# Mutating an antibody against an ABM domain-containing protein

The starting design is an antibody Fv, with a heavy chain (HC) and a light chain (LC), set against an ABM domain-containing protein. Every structure and outcome here is a computer prediction, and no binding has been measured.

Target: MIRFRVGEAVQREFGPRLAAAVEVLSRQKGFVAARTGRNVDDPELLALTMEWENVGSYRRALSPFEVKMAAVPLLSEAIDEPTAYESFEAAHLP

Starting design: VH: QVQLVQSGAEVKKPGASVKVSCKASGYTFTSHFMQWVRQAPGQGLEWMGEIIPEDGEAEYTENFKDRVTMTRDTSTSTVYMELSSLRSEDTAVYYCAREILYKGLFPLFDVWGQGTLVTVSS VL: DIQMTQSPSSLSASVGDRVTITCGASENIDILLNWYQQKPGKAPKLLIYGASNLADGVPSRFSGSGSGTDFTLTISSLQPEDFATYYCQNTFESPYTFGQGTKVEIK

The predicted pose of the binder on its target:
């Protein structure tokens, strides 16, 4: 899950950039899905969630030149926080 | 307390092979790439390659791809680097290092093993 | 392959001096550059990541700057424990090449 703080004045410009980054990532092996959202209480807070088959697929998806040129710079504008989560079944948490 | 503990020093003759182990603890072994870097005496750092323990896929630099094999054993959380056809210029300290992704994007080597000295002498 | 060139190769300085080490990349690597400190007989230690971010436990006298092809590591007031060799590293694309190192010695 990746969150962005984007001022309302620049969101119109940011949206197409985010879509282009997701499109490039969506072509990588092991990509499953992506969703974008805006926080209902803070309209400057945007979120991208992506699902990958596994952590290795995500890590390898960052290596291609086209991803580094088209997606990584945009995603690097994200809020400085941990973004990668391993899937788990809630009933199996120790 | 992420920790990487490497196997001990080795002395080999030219033409032999060496297999260095790197045992990981304190994190999910299969979720991070493992890197191998060597350093000849008095020289700088040379990146050799990487392995993802999840599926065992590895990548090597051109200089090593014909002589190096990286493997892992997920049951013991251990990565191995085997270098064959040893030459005197392969005398070096060999390091394993864990990769993490800053912001999920930017590789950095945050934890290193203590190093394994491999001496190749005739 | 991306070549990383450090300058100077070595320097002598006194405790309290301001020290500046530069790293040049042969291609644009954006901010995907790390700095490591290595003392004799020890493994390298991550110092700076993403050009300018301090690793955990690194003193604030260390700072990094730059983007693209030109990067700088600065030690604002050199301390006795800072006498070491410093390496920059490209992490933009494999091979993740290192600079040749800069040895910082006591004057």
């Amino acid at each position: 899950m990746i969150r962005f703080r984007v001022g309302e004045a620049v969101q119109r410009e940011f949206g197409p950039r985010l879509a282009a980054a997701v499109e490039v990532l969506s072509r990588q092996k092991g990509f499953v899905a992506a969703r974008t959202g805006r926080n209902v209480d803070d309209p400057e807070l945007l979120a991208l969630t992506m699902e990958w088959e596994n952590v290795g697929s995500y890590r390898r998806a960052l290596s291609p030149f086209e991803v580094k040129m088209a997606a990584v710079p945009l995603l690097s504008e994200a809020i400085d926080e941990p973004t990668a989560y391993e899937s788990f079944e809630a009933a199996h948490l120790p | 307390q992420v920790q990487l503990v490497q196997s001990g020093a080795e002395v080999k003759k030219p033409g032999a092979s060496v297999k260095v182990s790197c045992k990981a603890s304190g994190y999910t072994f299969t979720s991070h790439f493992m890197q191998w870097v060597r350093q000849a005496p008095g020289q700088g750092l040379e990146w050799m390659g990487e392995i993802i323990p999840e599926d065992g896929e590895a990548e090597y630099t051109e200089n090593f791809k014909d002589r190096v094999t990286m493997t892992r054993d997920t049951s013991t959380s251990t990565v191995y680097m085997e270098l064959s056809s040893l030459r005197s210029e392969d005398t070096a300290v060999y390091y394993c290092a864990r990769e993490i992704l800053y912001k999920g994007l930017f590789p950095l080597f945050d934890v290193w093993g203590q190093g394994t000295l491999v001496t190749v002498s005739s | 392959d991306i070549q990383m060139t450090q300058s100077p190769s070595s320097l002598s300085a006194s405790v309290g001096d301001r020290v500046t080490i530069t790293c040049g990349a042969s291609e644009n690597i954006d901010i995907l550059l790390n700095w490591y400190q290595q003392k004799p007989g020890k493994a390298p230690k991550l110092l700076i990541y993403g050009a300018s971010n301090l690793a955990d436990g690194v003193p604030s006298r260390f700072s990094g700057s730059g983007s693209g092809t030109d990067f700088t590591l600065t030690i604002s007031s050199l301390q006795p424990e800072d006498f070491a060799t410093y390496y920059c590293q490209n992490t933009f694309e494999s091979p993740y090449t290192f600079g040749q190192g800069t040895k910082v010695e006591i004057k």

Numbering runs sequentially along each chain rather than by an antibody scheme. Binder residues carry HC or LC, and all others belong to the target.

The Fv sits across a helical surface and a neighboring loop. HC E50 and HC E99 form salt bridges with R59, HC F33 and HC L101 pack against it, and LC Y96 hydrogen-bonds to it. Next door, HC D55 pairs with R60. CDR-H3 reaches the loop around D80 through HC Y102 and HC K103, while HC L105 rests on L75 and S76. LC F92 meets K68.

## 1. HC S31V + HC E54K + HC Y102N

Our calculations indicate that HC S31V + HC E54K + HC Y102N disfavors complex formation. Originally, HC S31 hydrogen-bonds to E86, HC E54 to the G56 backbone and HC Y102 to D80. The mutant cannot be placed reliably, so its contacts are unknown. Valine lacks serine's hydroxyl and asparagine lacks tyrosine's reach, but no single cause stands out.

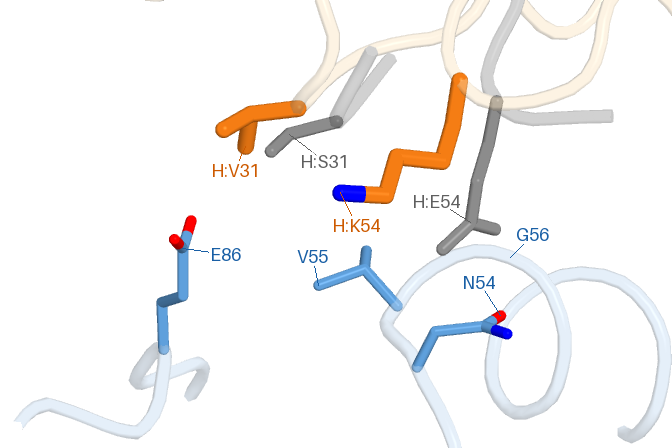
HC S31V and HC E54K near target N54, V55, G56 and E86, with old side chains gray, new ones orange and target residues blue. Here and below, any dashes link polar atoms that lie close in one sampled model; only those that persist from model to model count as bonds in the text.

## 2. HC D55F + HC E99Y + HC Y102K

The predicted outcome of HC D55F + HC E99Y + HC Y102K is a large loss of binding, with no dependable structure. Aromatic rings replace the acids that paired with R60 and R59, which plausibly leaves both arginines short of partners. Lysine could in principle suit D80, but any benefit is hidden here.

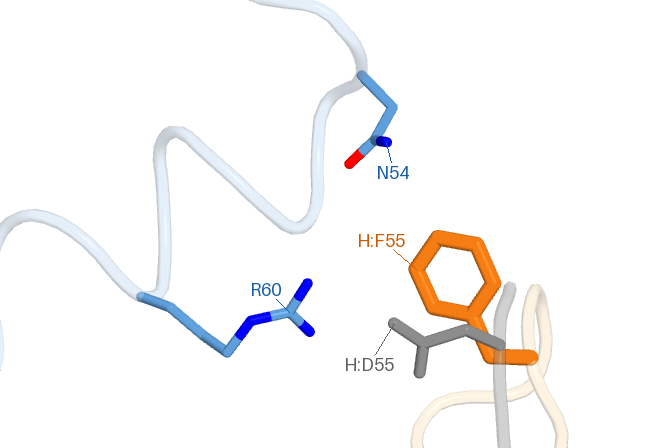
HC D55F with target N54 and R60.

## 3. HC I52D + HC K103F

HC I52D + HC K103F is predicted to reduce affinity. HC I52 only grazed G56 and R60, and aspartate adds a salt bridge to R60. Phenylalanine packs on I79 and D80, but lysine's hydrogen bonds to the S76 and A78 backbone disappear, as does the HC E54 bond to G56. Those losses may outweigh the new charge pair.

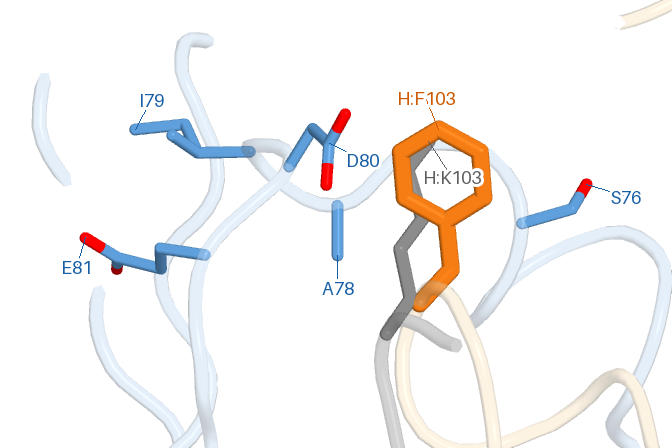
HC K103F beside target S76, A78, I79, D80 and E81.

## 4. HC F33K + HC E99Y + HC L105F

With HC F33K + HC E99Y + HC L105F, the model puts the binder far behind the best design so far and finds no convincing pose. A positive charge replaces the ring against R59 just as a neighboring acid is removed, which probably makes the site unwelcoming to arginine. The effect of enlarging the leucine on L75 and S76 cannot be separated out.

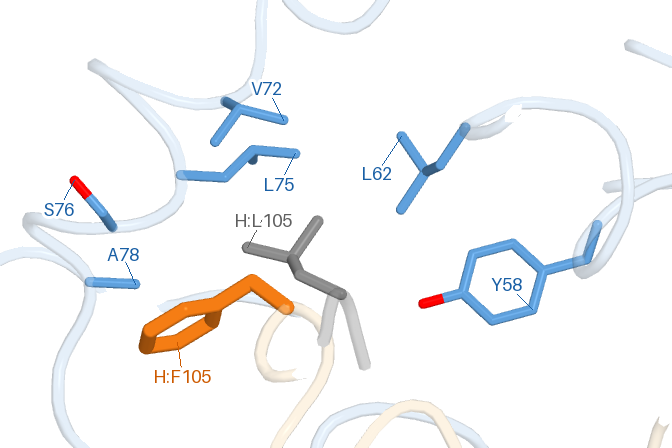
HC L105F among target Y58, L62, V72, L75 and S76.

## 5. HC F106I + HC P107R

HC F106I + HC P107R is worth a look because it leaves predicted binding about where it was. Isoleucine gives up phenylalanine's packing on S76, while arginine reaches the R59 backbone from a position that had no steady contact. The HC E50 salt bridge and the HC Y102 hydrogen bond go, but HC L101 gains a backbone bond with T83. The trades appear to cancel.

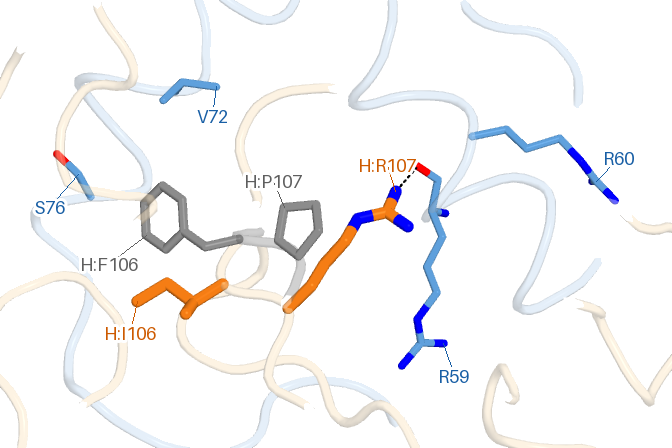
HC F106I and HC P107R with target R59, R60, V72 and S76.

## 6. HC F33D + HC I52V + LC Y96L

Calculations suggest that HC F33D + HC I52V + LC Y96L strongly disfavors the complex. Two rings beside R59 are removed, one that packed against it and one that hydrogen-bonded to it, and the marginal HC I52 shrinks. No trustworthy pose emerges, so we can say only that adding an acid near R59 does not rescue this combination.

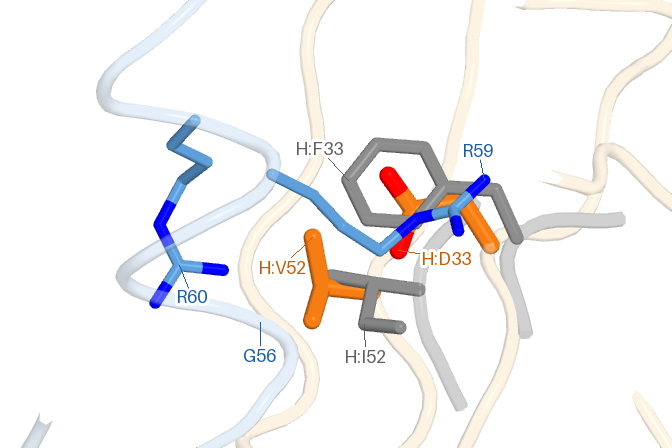
HC F33D and HC I52V near target G56, R59 and R60.

## 7. HC E99D + HC Y102E + HC K103Y

The modelled result of HC E99D + HC Y102E + HC K103Y is a loss of binding. The shorter acid at HC 99 still pairs with R59. Glutamate at HC 102 loses hold of D80, as might be expected of like charges. Tyrosine at HC 103 lies against D80, E81 and P82 without lysine's hydrogen bonds, so packing again seems a poor substitute.

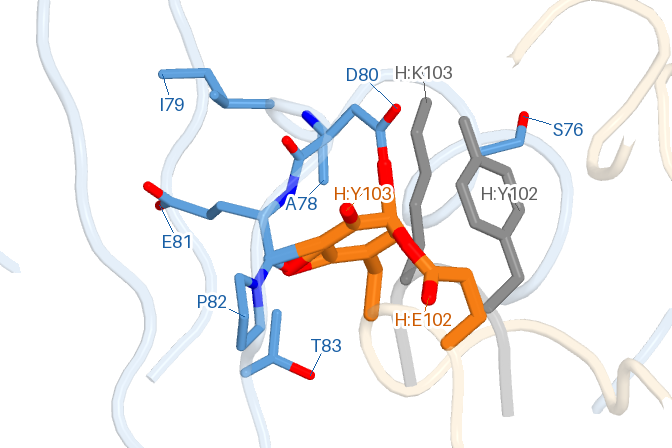
HC Y102E and HC K103Y along the target stretch from S76 to T83.

## 8. HC E99V + HC K103P + LC F92Y

The forecast for HC E99V + HC K103P + LC F92Y is sharply reduced affinity, with the binder's position unresolved. Valine cannot form a salt bridge with R59, and proline has neither lysine's amine nor a backbone NH to donate. Adding a hydroxyl to the ring against K68 looks the mildest of these changes.

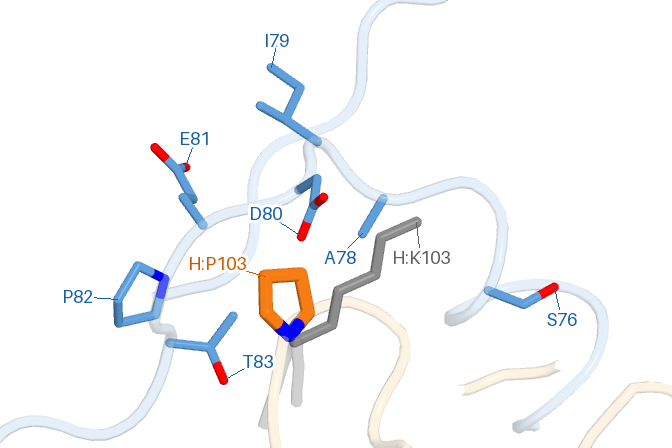
HC K103P near target S76, A78, D80 and T83.

## 9. HC E50Y + HC E99W + HC K103I

Modelled with HC E50Y + HC E99W + HC K103I, the binder badly trails the best design so far. Both acids that paired with R59 become bulky rings, and the lysine that bonded to the target backbone becomes hydrophobic. Once more there is no reliable pose, as in every design that has removed the charge at HC 99.

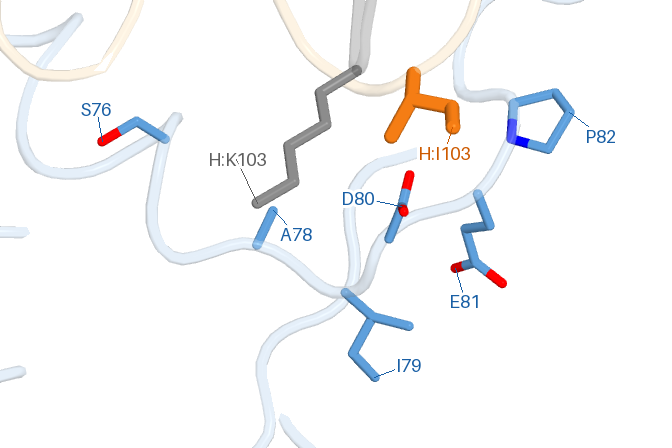
HC K103I near target S76, A78, I79 and D80.

## 10. HC I52Y + HC L105M

HC I52Y + HC L105M merits a look because it barely moves predicted binding. Tyrosine turns a glancing contact into packing on G56 and R60 and a hydrogen bond to the G56 backbone. However, HC E54 loses its own bond there and its contact with N54, so one residue seems to take over from another. Flexible methionine keeps L75 and trades S76 for L62.

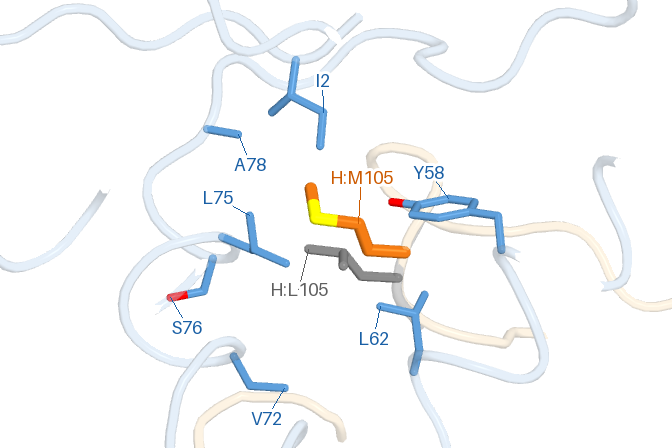
HC L105M among target Y58, L62, V72, L75 and S76.

## 11. HC K103R + LC F92Y + LC Y96F

By our calculations, HC K103R + LC F92Y + LC Y96F is neutral toward complex formation. Arginine exchanges lysine's hydrogen bonds for a salt bridge with D80, suggesting that a long, positive side chain suits this spot. LC Y92 holds K68 as phenylalanine did, and LC E93 now pairs with that lysine. LC F96 packs on R59, so the old hydroxyl appears dispensable.

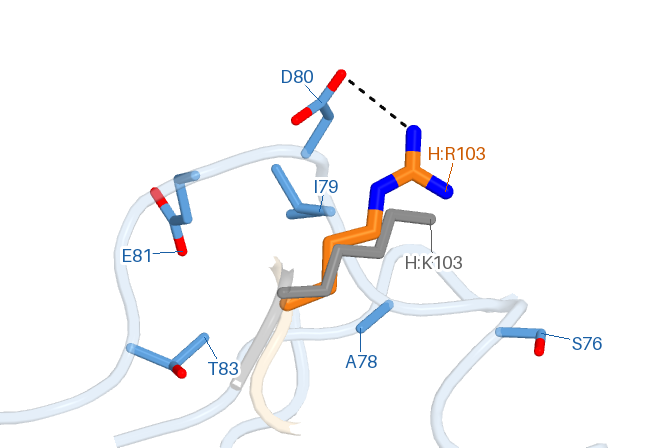
HC K103R with target S76, A78, D80 and E81.

## 12. HC E50Y + HC E54S + HC G104F

The expected outcome of HC E50Y + HC E54S + HC G104F is no real change in binding. HC 50 loses its salt bridge to R59, and HC 54 lets go of N54 and G56. Phenylalanine replaces glycine's backbone bond to Y58 with packing on V72, L75 and S76, while HC L105 loses the latter two. The new packing may compensate, and with HC E99 present, HC E50 seems expendable.

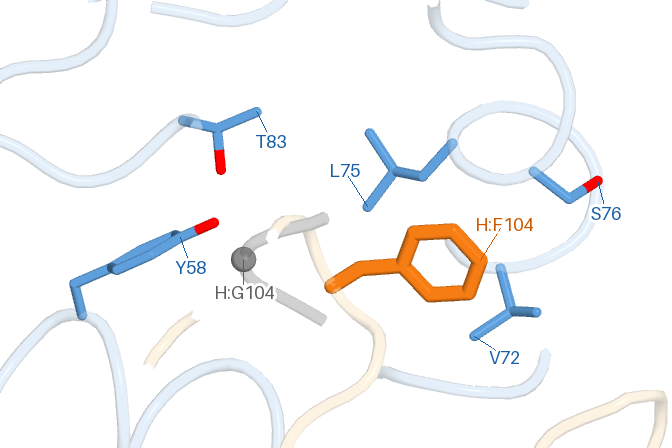
HC G104F with target Y58, V72, L75, S76 and T83.

## 13. HC F33G + HC L105I

HC F33G + HC L105I is computed to be affinity-neutral. Glycine leaves little contact with R59, and the LC Y96 hydrogen bond goes too, but HC I52 now packs on the arginine. Isoleucine at HC 105 keeps L75 and S76 and adds V72. The ring at HC 33 can apparently be spared when a neighbor covers for it.

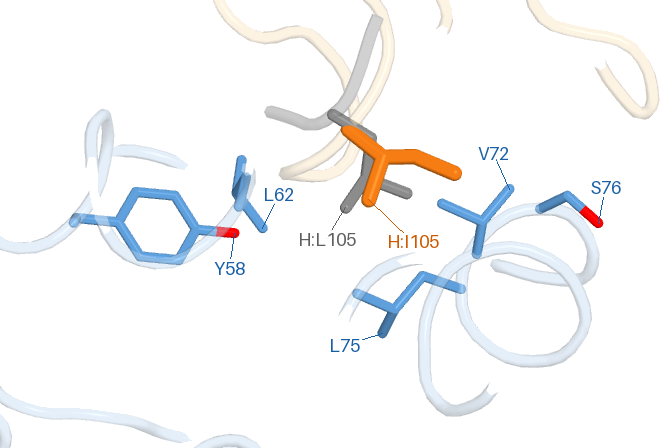
HC L105I among target Y58, L62, V72, L75 and S76.

## 14. HC S31G + HC Y102R + LC Y96W

With HC S31G + HC Y102R + LC Y96W, the binder is predicted to outperform the best design so far, and all three mutations are carried forward. Arginine turns the hydrogen bond with D80 into a salt bridge. Glycine gives up the bond to E86, which HC T28 picks up. Tryptophan only brushes R59, and the HC E50 salt bridge is lost.

The D80 pairing is a plausible source of the gain, though it is not isolated. Lysine at this position came in a much poorer design, which also lacked two acids.

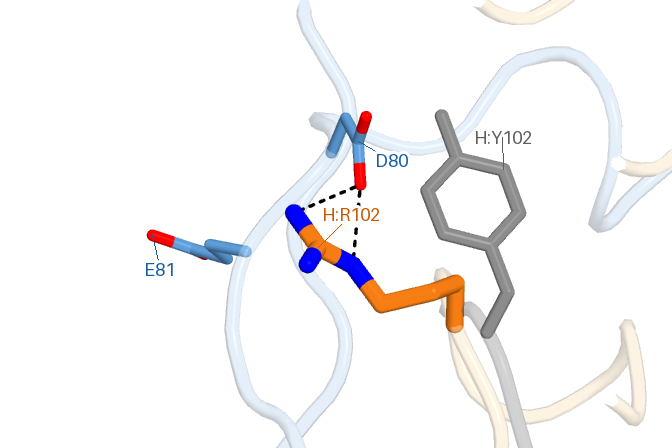
HC Y102R beside target D80 and E81.

## 15. LC I31Y + LC L32N

LC I31Y + LC L32N deserves a look because it severely impairs predicted binding. In the best design so far, LC I31 packs on V72 and LC L32 on K68. Neither replacement keeps a steady contact, and HC T28 loses its bond to E86. Compact hydrophobic side chains probably fit this helical surface better than a large ring and a polar amide.

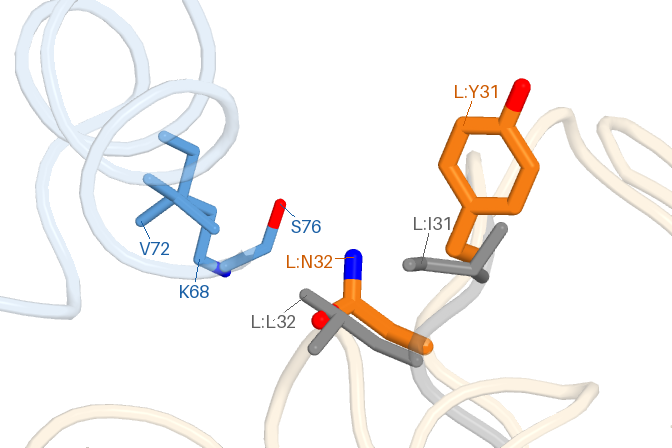
LC I31Y and LC L32N near target K68, V72 and S76.

## 16. HC P107L + HC L108G

Our calculations indicate that HC P107L + HC L108G strongly favors complex formation, and both mutations are kept. The proline hardly touched R59, the old leucine had no steady contact, and neither new residue holds the target. Elsewhere, HC E50 regains its salt bridge and packing grows on V55 and G56, while the HC E54 bond to G56 and some packing on Y58 and R59 are lost.

These contacts do not explain so large a gain. Removing proline and adding glycine may let CDR-H3 settle into a better shape.

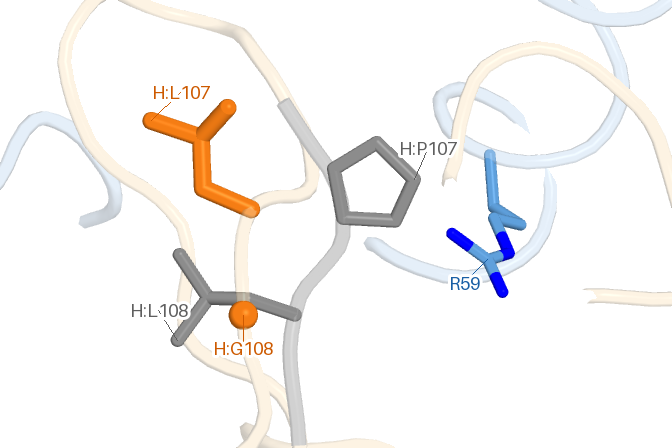
HC P107L and HC L108G with target R59.

## The resulting design

The best design overall is design 16, carrying HC S31G + HC Y102R + HC P107L + HC L108G + LC Y96W. It is predicted to bind far better than the start, with a confidently modelled interface.

Final design: VH: QVQLVQSGAEVKKPGASVKVSCKASGYTFTGHFMQWVRQAPGQGLEWMGEIIPEDGEAEYTENFKDRVTMTRDTSTSTVYMELSSLRSEDTAVYYCAREILRKGLFLGFDVWGQGTLVTVSS VL: DIQMTQSPSSLSASVGDRVTITCGASENIDILLNWYQQKPGKAPKLLIYGASNLADGVPSRFSGSGSGTDFTLTISSLQPEDFATYYCQNTFESPWTFGQGTKVEIK

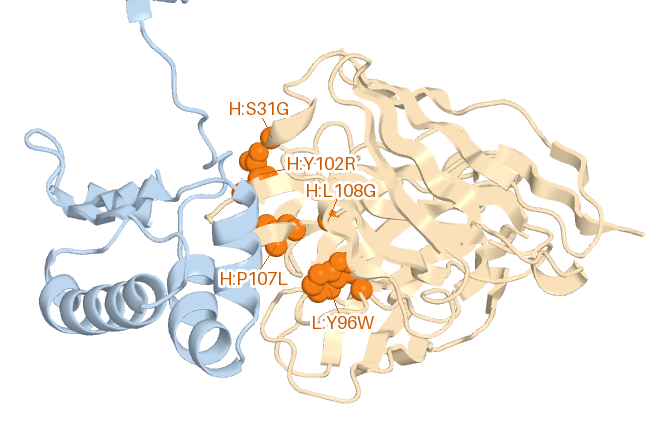
The final complex, with the target pale blue, the binder pale orange and side chains that differ from the start as orange spheres.

## What this target wants

The predictions favor acids facing the target's arginines, above all HC E99 at R59. HC E50 supports it, and HC D55 and HC E57 meet R60. The acidic loop around D80 favors long, positive side chains, with arginine at HC 102 and lysine or arginine at HC 103.

The helical surface favors hydrophobic packing. In the final model, HC F33 and HC F106 lie against V55 and R59, HC L105 against L75, LC I31 against S76, LC L32 against V72 and LC F92 against K68. Leucine and glycine at HC 107 and HC 108 are favored as a pair, probably for the loop's shape.

The predictions argue against an uncharged HC 99, a charged HC 33, an acidic HC 102, an uncharged HC 103, and tyrosine with asparagine at LC 31 and LC 32. All of these came in combinations, so each warning is an inference.